# Fitting a nanobody to an acidic face of a ferredoxin

How do you grip a surface where carboxylates crowd around small greasy patches and exposed backbone? A binder has to cover the nonpolar parts while compensating every polar group it takes away from water. That was the problem posed by the ferredoxin subunit of a non-heme iron oxygenase.

Here was the target: MAIAEHTIQFLCPTSEVTPDCPKRVELADHPPLAIFNLNGEFHVTDDTCTHGEASLCDGEIVGDVVECPFHQGAFDIRTGEAVGAPCVVNLKTYPVVIENGIVGIRLGQ

And here was the starting nanobody: QVQLVESGGGLVQTGDSLRLSCAASGRTLSDYIMGWFRQAPGKERELVAAIRSSGRFTYYADFAKGRFTISRDNAKNMLYLRMSSLKPEDTAVYYCAAKRGGRGRFQRGSGLYWGQGTQVTVSS

Every structure and binding effect you will see was computed, not measured. Numbering runs sequentially along each chain, with no antibody scheme.

At the outset, the nanobody's CDR1 touched target E60, CDR2 lay across target V62, V65 and E67, and CDR3 ran along the backbone of target G59 to I61. Each mutant was made from the best design so far, the template, and judged against it.

## I to V at position 33, F to L at position 57, R to D at position 103

This mutant behaved as a compromised binder in the prediction, with no reliable placement. In the template, I33 had rested on target E60, F57 had covered the valine patch, and R103 had paired with target D58. Putting an acid opposite that acid was a plausible culprit, though the two smaller side chains may also have cost packing.

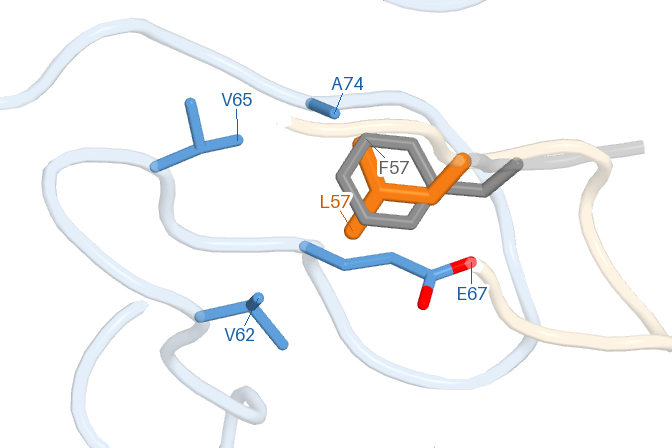
F to L at position 57 near target V62, V65, E67 and A74, with the old side chain gray, the new one orange and the target's residues blue. In every panel, a dashed line is a polar contact in that particular model; the discussion ignores those that don't recur across predictions.

## G to A at position 101

The predicted effect on binding was an improvement. Either residue only grazed target E60, but elsewhere the nanobody's K99 gained a salt bridge to E60 and its R105 settled against target D20. The methyl group perhaps acted indirectly, by shaping CDR3. This mutant became the template.

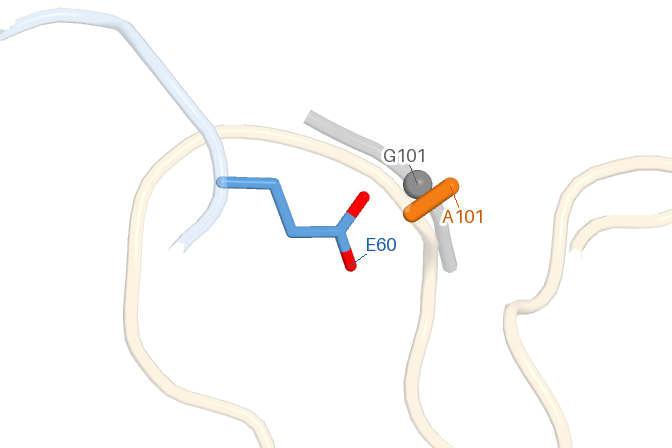
G to A at position 101 beside target E60.

## G to N at position 102, F to P at position 106, S to N at position 110

The complex was predicted to bind far less tightly than the template, and its geometry was uncertain. G102 had skimmed the target, S110 had hydrogen-bonded to target D20, and F106 had paired backbones with target I61. Proline lacks an amide hydrogen and restricts the chain, so it may have upset that pairing.

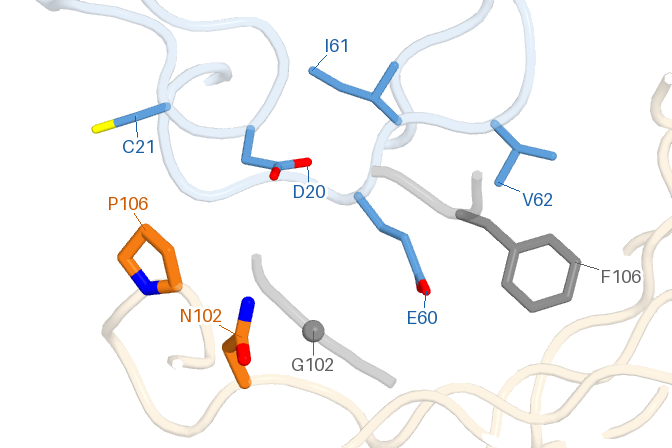
G to N at position 102 and F to P at position 106, laid onto the template's pose near target D20, E60, I61 and V62.

## G to I at position 102, R to K at position 105, F to W at position 106

This mutant was modelled as a severely compromised binder, without a dependable pose. R105 had hydrogen-bonded to the backbone of target N37 and G63, a network that lysine would struggle to copy. Extra bulk at 102 and 106 may also have crowded the loop.

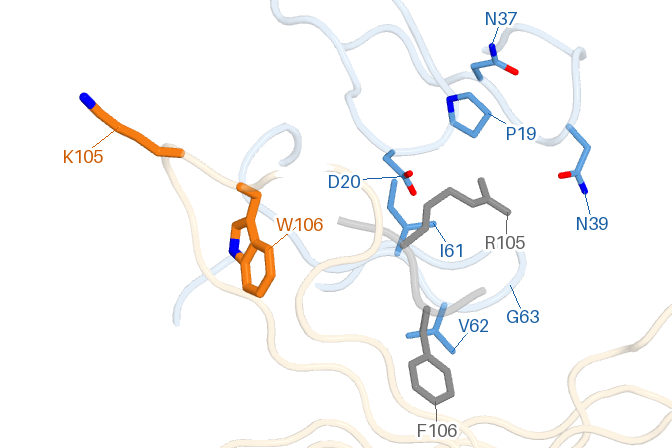
R to K at position 105 and F to W at position 106, laid onto the template's pose near target P19, N37, I61 and G63.

## I to P at position 33, F to L at position 57, R to Y at position 103

The computed effect was a large reduction in binding, and no trustworthy complex emerged. The mutant gave up the charge that paired with target D58 and the ring over target V62 and V65, while putting proline beside target E60. Any of these could have been responsible.

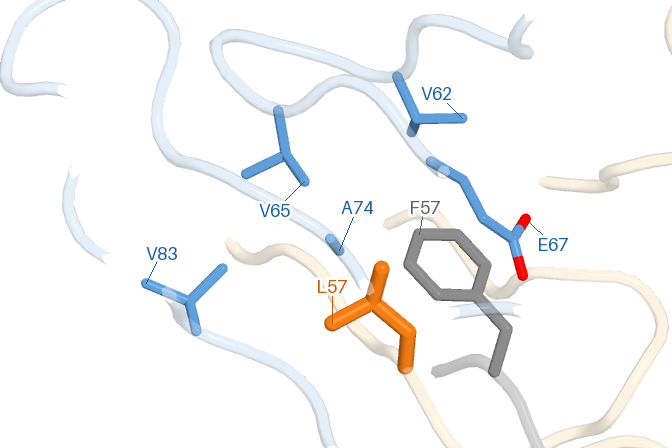
F to L at position 57 near target V62, V65 and E67.

## R to S at position 52

This complex was expected to bind less tightly than the template, and could not be placed with confidence. R52, in CDR2, had packed against target H71 and formed a salt bridge with target E67. Serine could reach neither in the same way, and in this template apparently nothing compensated.

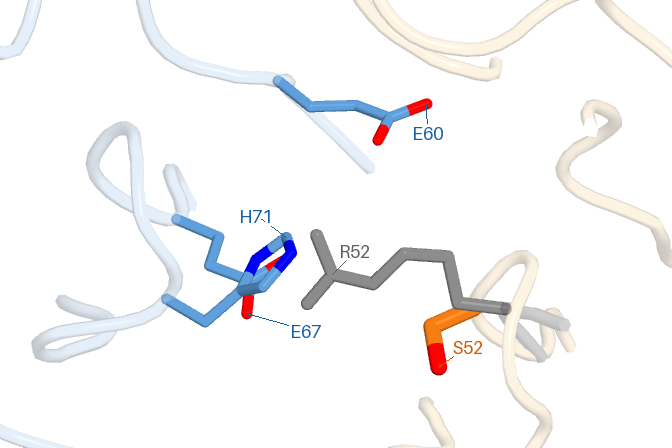
R to S at position 52, laid onto the template's pose near target E60, E67 and H71.

## F to Y at position 57

The mutant behaved as a weaker binder in the model, with an unresolved pose. F57 had packed against target V62, V65 and E67. A buried hydroxyl needs a partner, and perhaps this arrangement of CDR2 offered none.

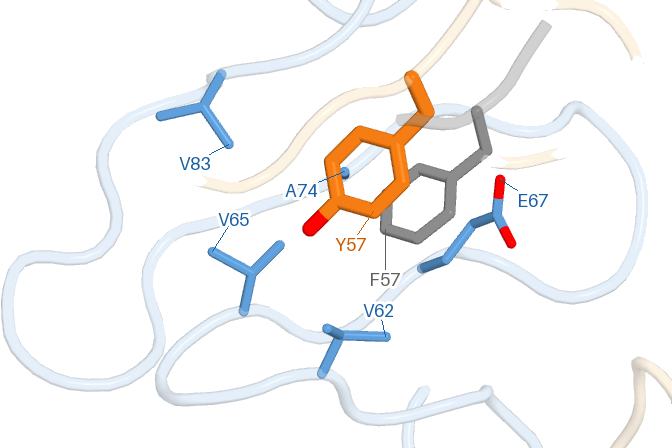
F to Y at position 57 near target V62, V65 and E67.

## Y to V at position 59, R to I at position 103, F to H at position 106

The effect on predicted binding was a steep reduction, leaving no credible pose. Y59 had covered target V62, G63 and V65, a long reach for valine. Isoleucine could not pair with target D58, and histidine put a polar ring where F106 had met V62. Their shares could not be separated.

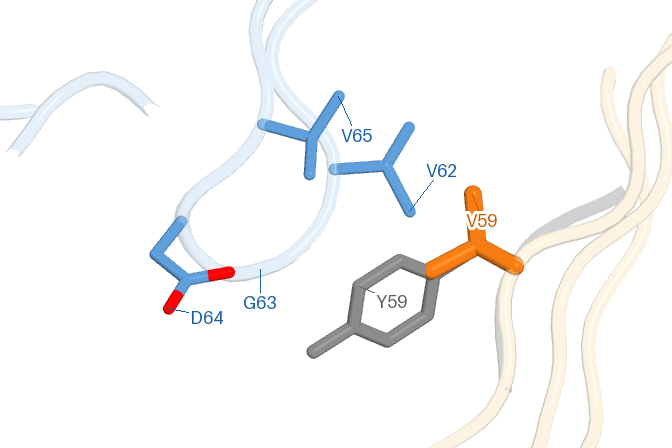
Y to V at position 59, laid onto the template's pose near target V62, G63 and V65.

## R to S at position 52, R to E at position 100, A to G at position 101

The complex was predicted to bind far more tightly than the template. S52 only brushed the target, but the nanobody's R56 took over the salt bridge to target E67, and its S53 hydrogen-bonded to target E60 through both backbone and side chain. These gains came at the expense of K99's bridge to E60 and some packing on the valines.

Remember that serine at 52 had fared worse alone. Its companions evidently mattered, yet neither E100 nor the restored G101 held a steady contact, so the contacts could not explain how. All three substitutions entered the template.

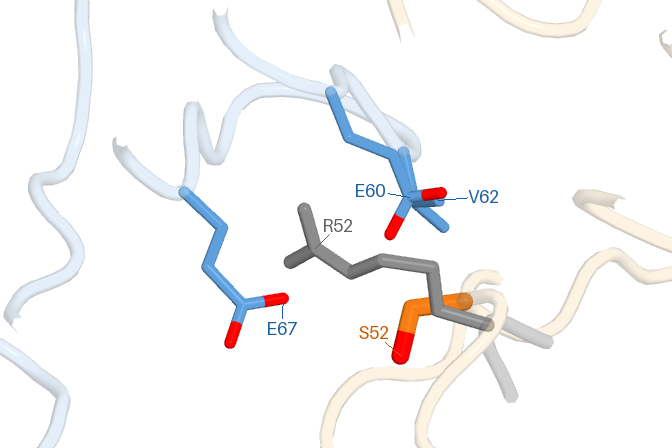
R to S at position 52 near target E60, V62 and E67, with the old binder laid onto the new pose.

## I to K at position 33, S to R at position 54, F to Y at position 57

This mutant behaved as an improved binder in the prediction. K33 still packed on target E60, now bringing a complementary charge, and R54 reached target Q72. Y57 kept its hold on target V65, E67 and A74 and hydrogen-bonded to the backbone of Q72. The nanobody's R56 traded its bridge to E67 for packing on target G84, while its K99 paired with target D20.

Tyrosine had been unfavorable earlier, so the rearranged CDR2 may have supplied the partner it lacked. No substitution could claim the gain alone, and all three were carried forward.

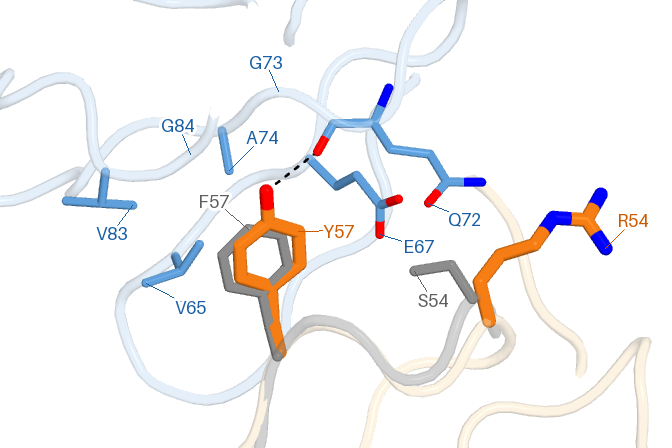
F to Y at position 57 and S to R at position 54 near target V65, E67, Q72 and A74.

## A to V at position 50, G to S at position 102, R to L at position 105

The computed effect was a reduction in binding, even though V50 packed on target V62 and S102 hydrogen-bonded to the backbone of target D58. L105 kept much of arginine's packing, but lost its salt bridge to target D64 and its bond to the backbone of target G63. The nanobody's G104 also let go of the backbone of target G59 and I61. The new contacts apparently could not repay those polar losses.

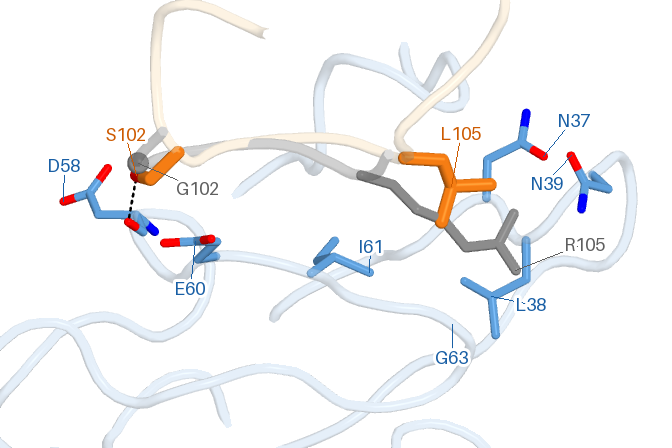
R to L at position 105 and G to S at position 102 near target L38, D58, E60, I61 and G63.

## R to N at position 56

This complex was predicted to bind much less tightly than the template. R56 had hydrogen-bonded to the backbone of target Q72 and A85 and lain against G84, whereas the shorter asparagine hardly reached the surface. The nanobody's R54 found target E67, but its G102 and R103 lost hydrogen bonds over in CDR3. Because this substitution came alone, it suggested that R56 steadied the wider interface.

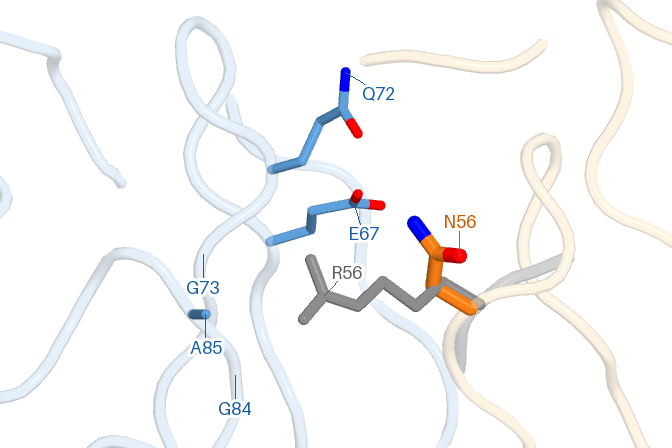
R to N at position 56 near target Q72, G84 and A85.

## K to R at position 99, R to L at position 105, F to L at position 106

The mutant was modelled as a badly compromised binder. R99 preserved the salt bridge to target D20, but L105 held only target P19, and L106 lost the backbone pairing with target I61. The nanobody's G102 and G104 shed bonds too, as though CDR3 were peeling away.

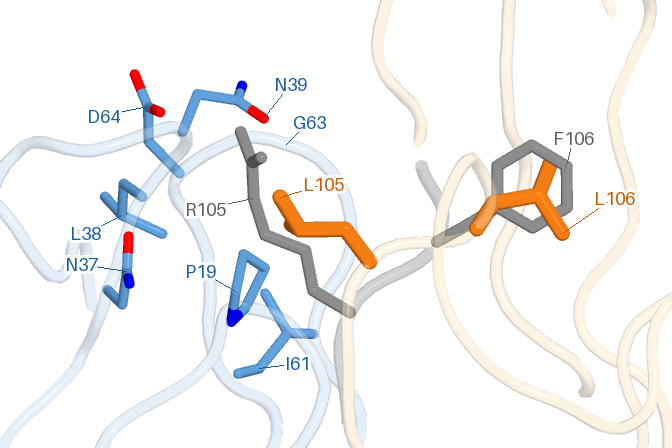
R to L at position 105 and F to L at position 106 near target P19, I61, G63 and D64.

## S to H at position 52, R to Y at position 54, R to N at position 103

The expected effect was a large reduction in binding, with no convincing pose. S52 had made little contact, and R54 had rested on target Q72. R103 had packed on target C21 and D58 and bonded to the backbone of P22 and C57, probably beyond asparagine's reach. Losing two positive charges may also have hurt on this acidic face.

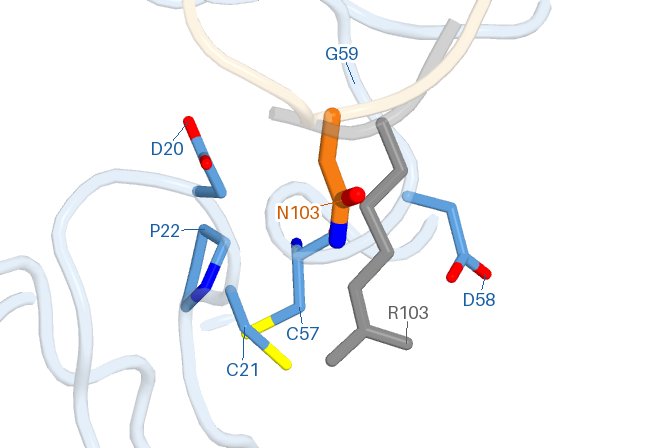
R to N at position 103 near target C21, P22, C57 and D58.

## R to K at position 56, Y to D at position 57, Y to H at position 59

The complex was computed to bind far less tightly than the template, and its arrangement stayed in doubt. Lysine kept the charge of R56 without its branched hydrogen-bond donors. Aspartate replaced a ring with an acid beside target E67, and histidine offered less cover for target V62. Each was a plausible liability.

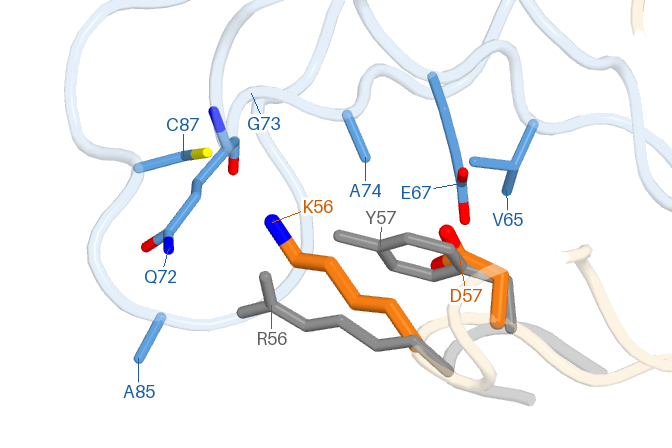
Y to D at position 57 and R to K at position 56 near target V65, E67, Q72 and A85.

## S to T at position 53, R to G at position 105, F to Y at position 106

This mutant behaved as a much poorer binder in the prediction. T53 retained serine's bonds to target E60, which pointed suspicion at CDR3. There, G105 abandoned arginine's whole network, and Y106 lay against target D20 instead of pairing with the backbone of target I61.

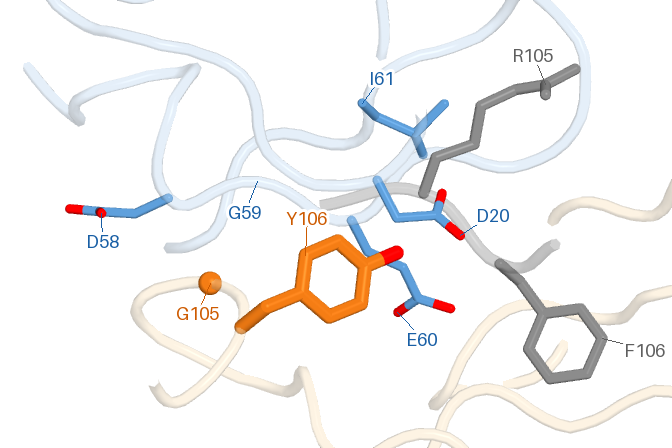
R to G at position 105 and F to Y at position 106 near target D20, G59 and I61, with the old binder laid onto the new pose.

## R to G at position 56, Y to R at position 59, G to Y at position 101

The modelled effect was a sharp reduction in binding, and no placement could be trusted. Removing the arginine that held target Q72 and A85 might have been enough, given the asparagine result. The mutant also put a charge over target V62 and a large ring near target E60.

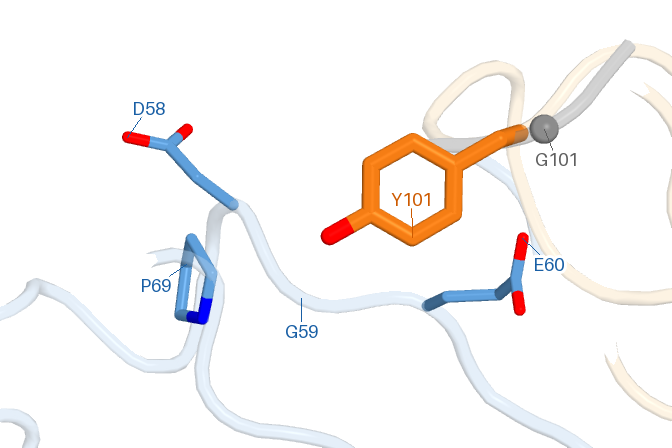
G to Y at position 101, laid onto the template's pose near target D58, G59 and E60.

## S to K at position 53, G to S at position 101, G to L at position 104

The complex was predicted to bind far less tightly than the template, with no well-defined pose. Lysine replaced the hydroxyl that had bonded to target E60, while position 101 had made only glancing contact. G104 had paired with the backbone of target G59 and I61, a close approach that leucine probably obstructed.

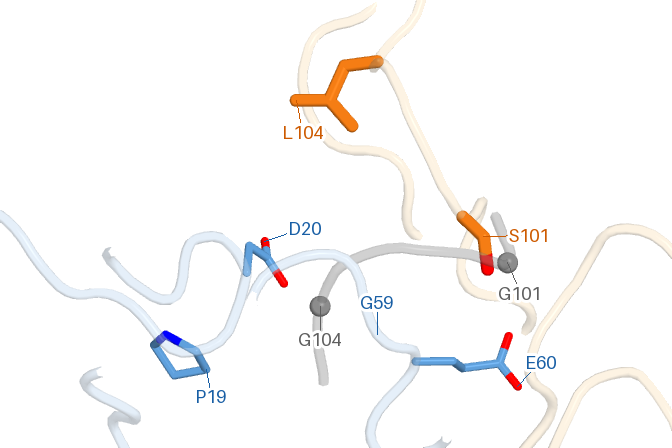
G to L at position 104 and G to S at position 101, laid onto the template's pose near target D20, G59 and E60.

## What this target asked of a binder

The best design carried K33, S52, R54, Y57 and E100. It was predicted to bind far better than the start, with a confidently modelled interface.

Its sequence was: QVQLVESGGGLVQTGDSLRLSCAASGRTLSDYKMGWFRQAPGKERELVAAISSRGRYTYYADFAKGRFTISRDNAKNMLYLRMSSLKPEDTAVYYCAAKEGGRGRFQRGSGLYWGQGTQVTVSS

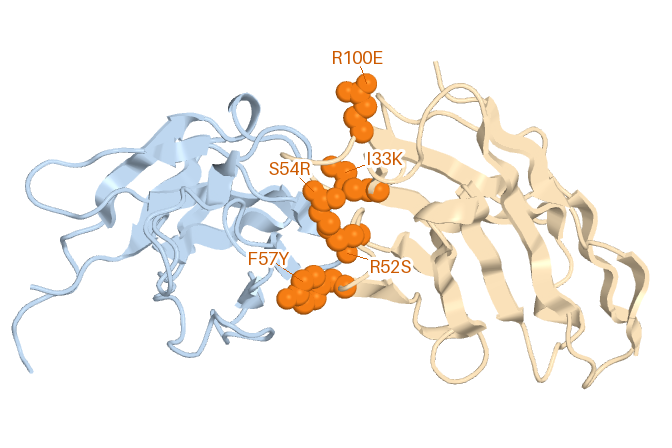
The whole final complex, with the target pale blue, the binder pale orange and the side chains that differ from the start as orange spheres.

So what did the predictions favor? In CDR2, they favored arginine at 56, reaching the backbone of target Q72 and A85, the clearest lesson from a single substitution. Beside it they favored a small hydroxyl at 53 for target E60, and aromatic rings at 57 and 59 over target V65 and V62. Serine at 52 and tyrosine at 57 paid off only in company.

In CDR3, the favored loop lay backbone to backbone with target G59 to I61, using glycines at 102 and 104 and phenylalanine at 106. Arginines at 103 and 105 combined packing with hydrogen bonds, while lysines at 33 and 99 met target E60 and D20. These preferences were less certain, since they rested on combined substitutions.

The predictions argued against shortening the arginines at 56, 103 and 105, crowding the backbone pairing, or pointing acids at target D58 and E67. Yet the best design had also given up arginines at 52 and 100. Positive charge seemed to help most where the side chain could reach a specific partner.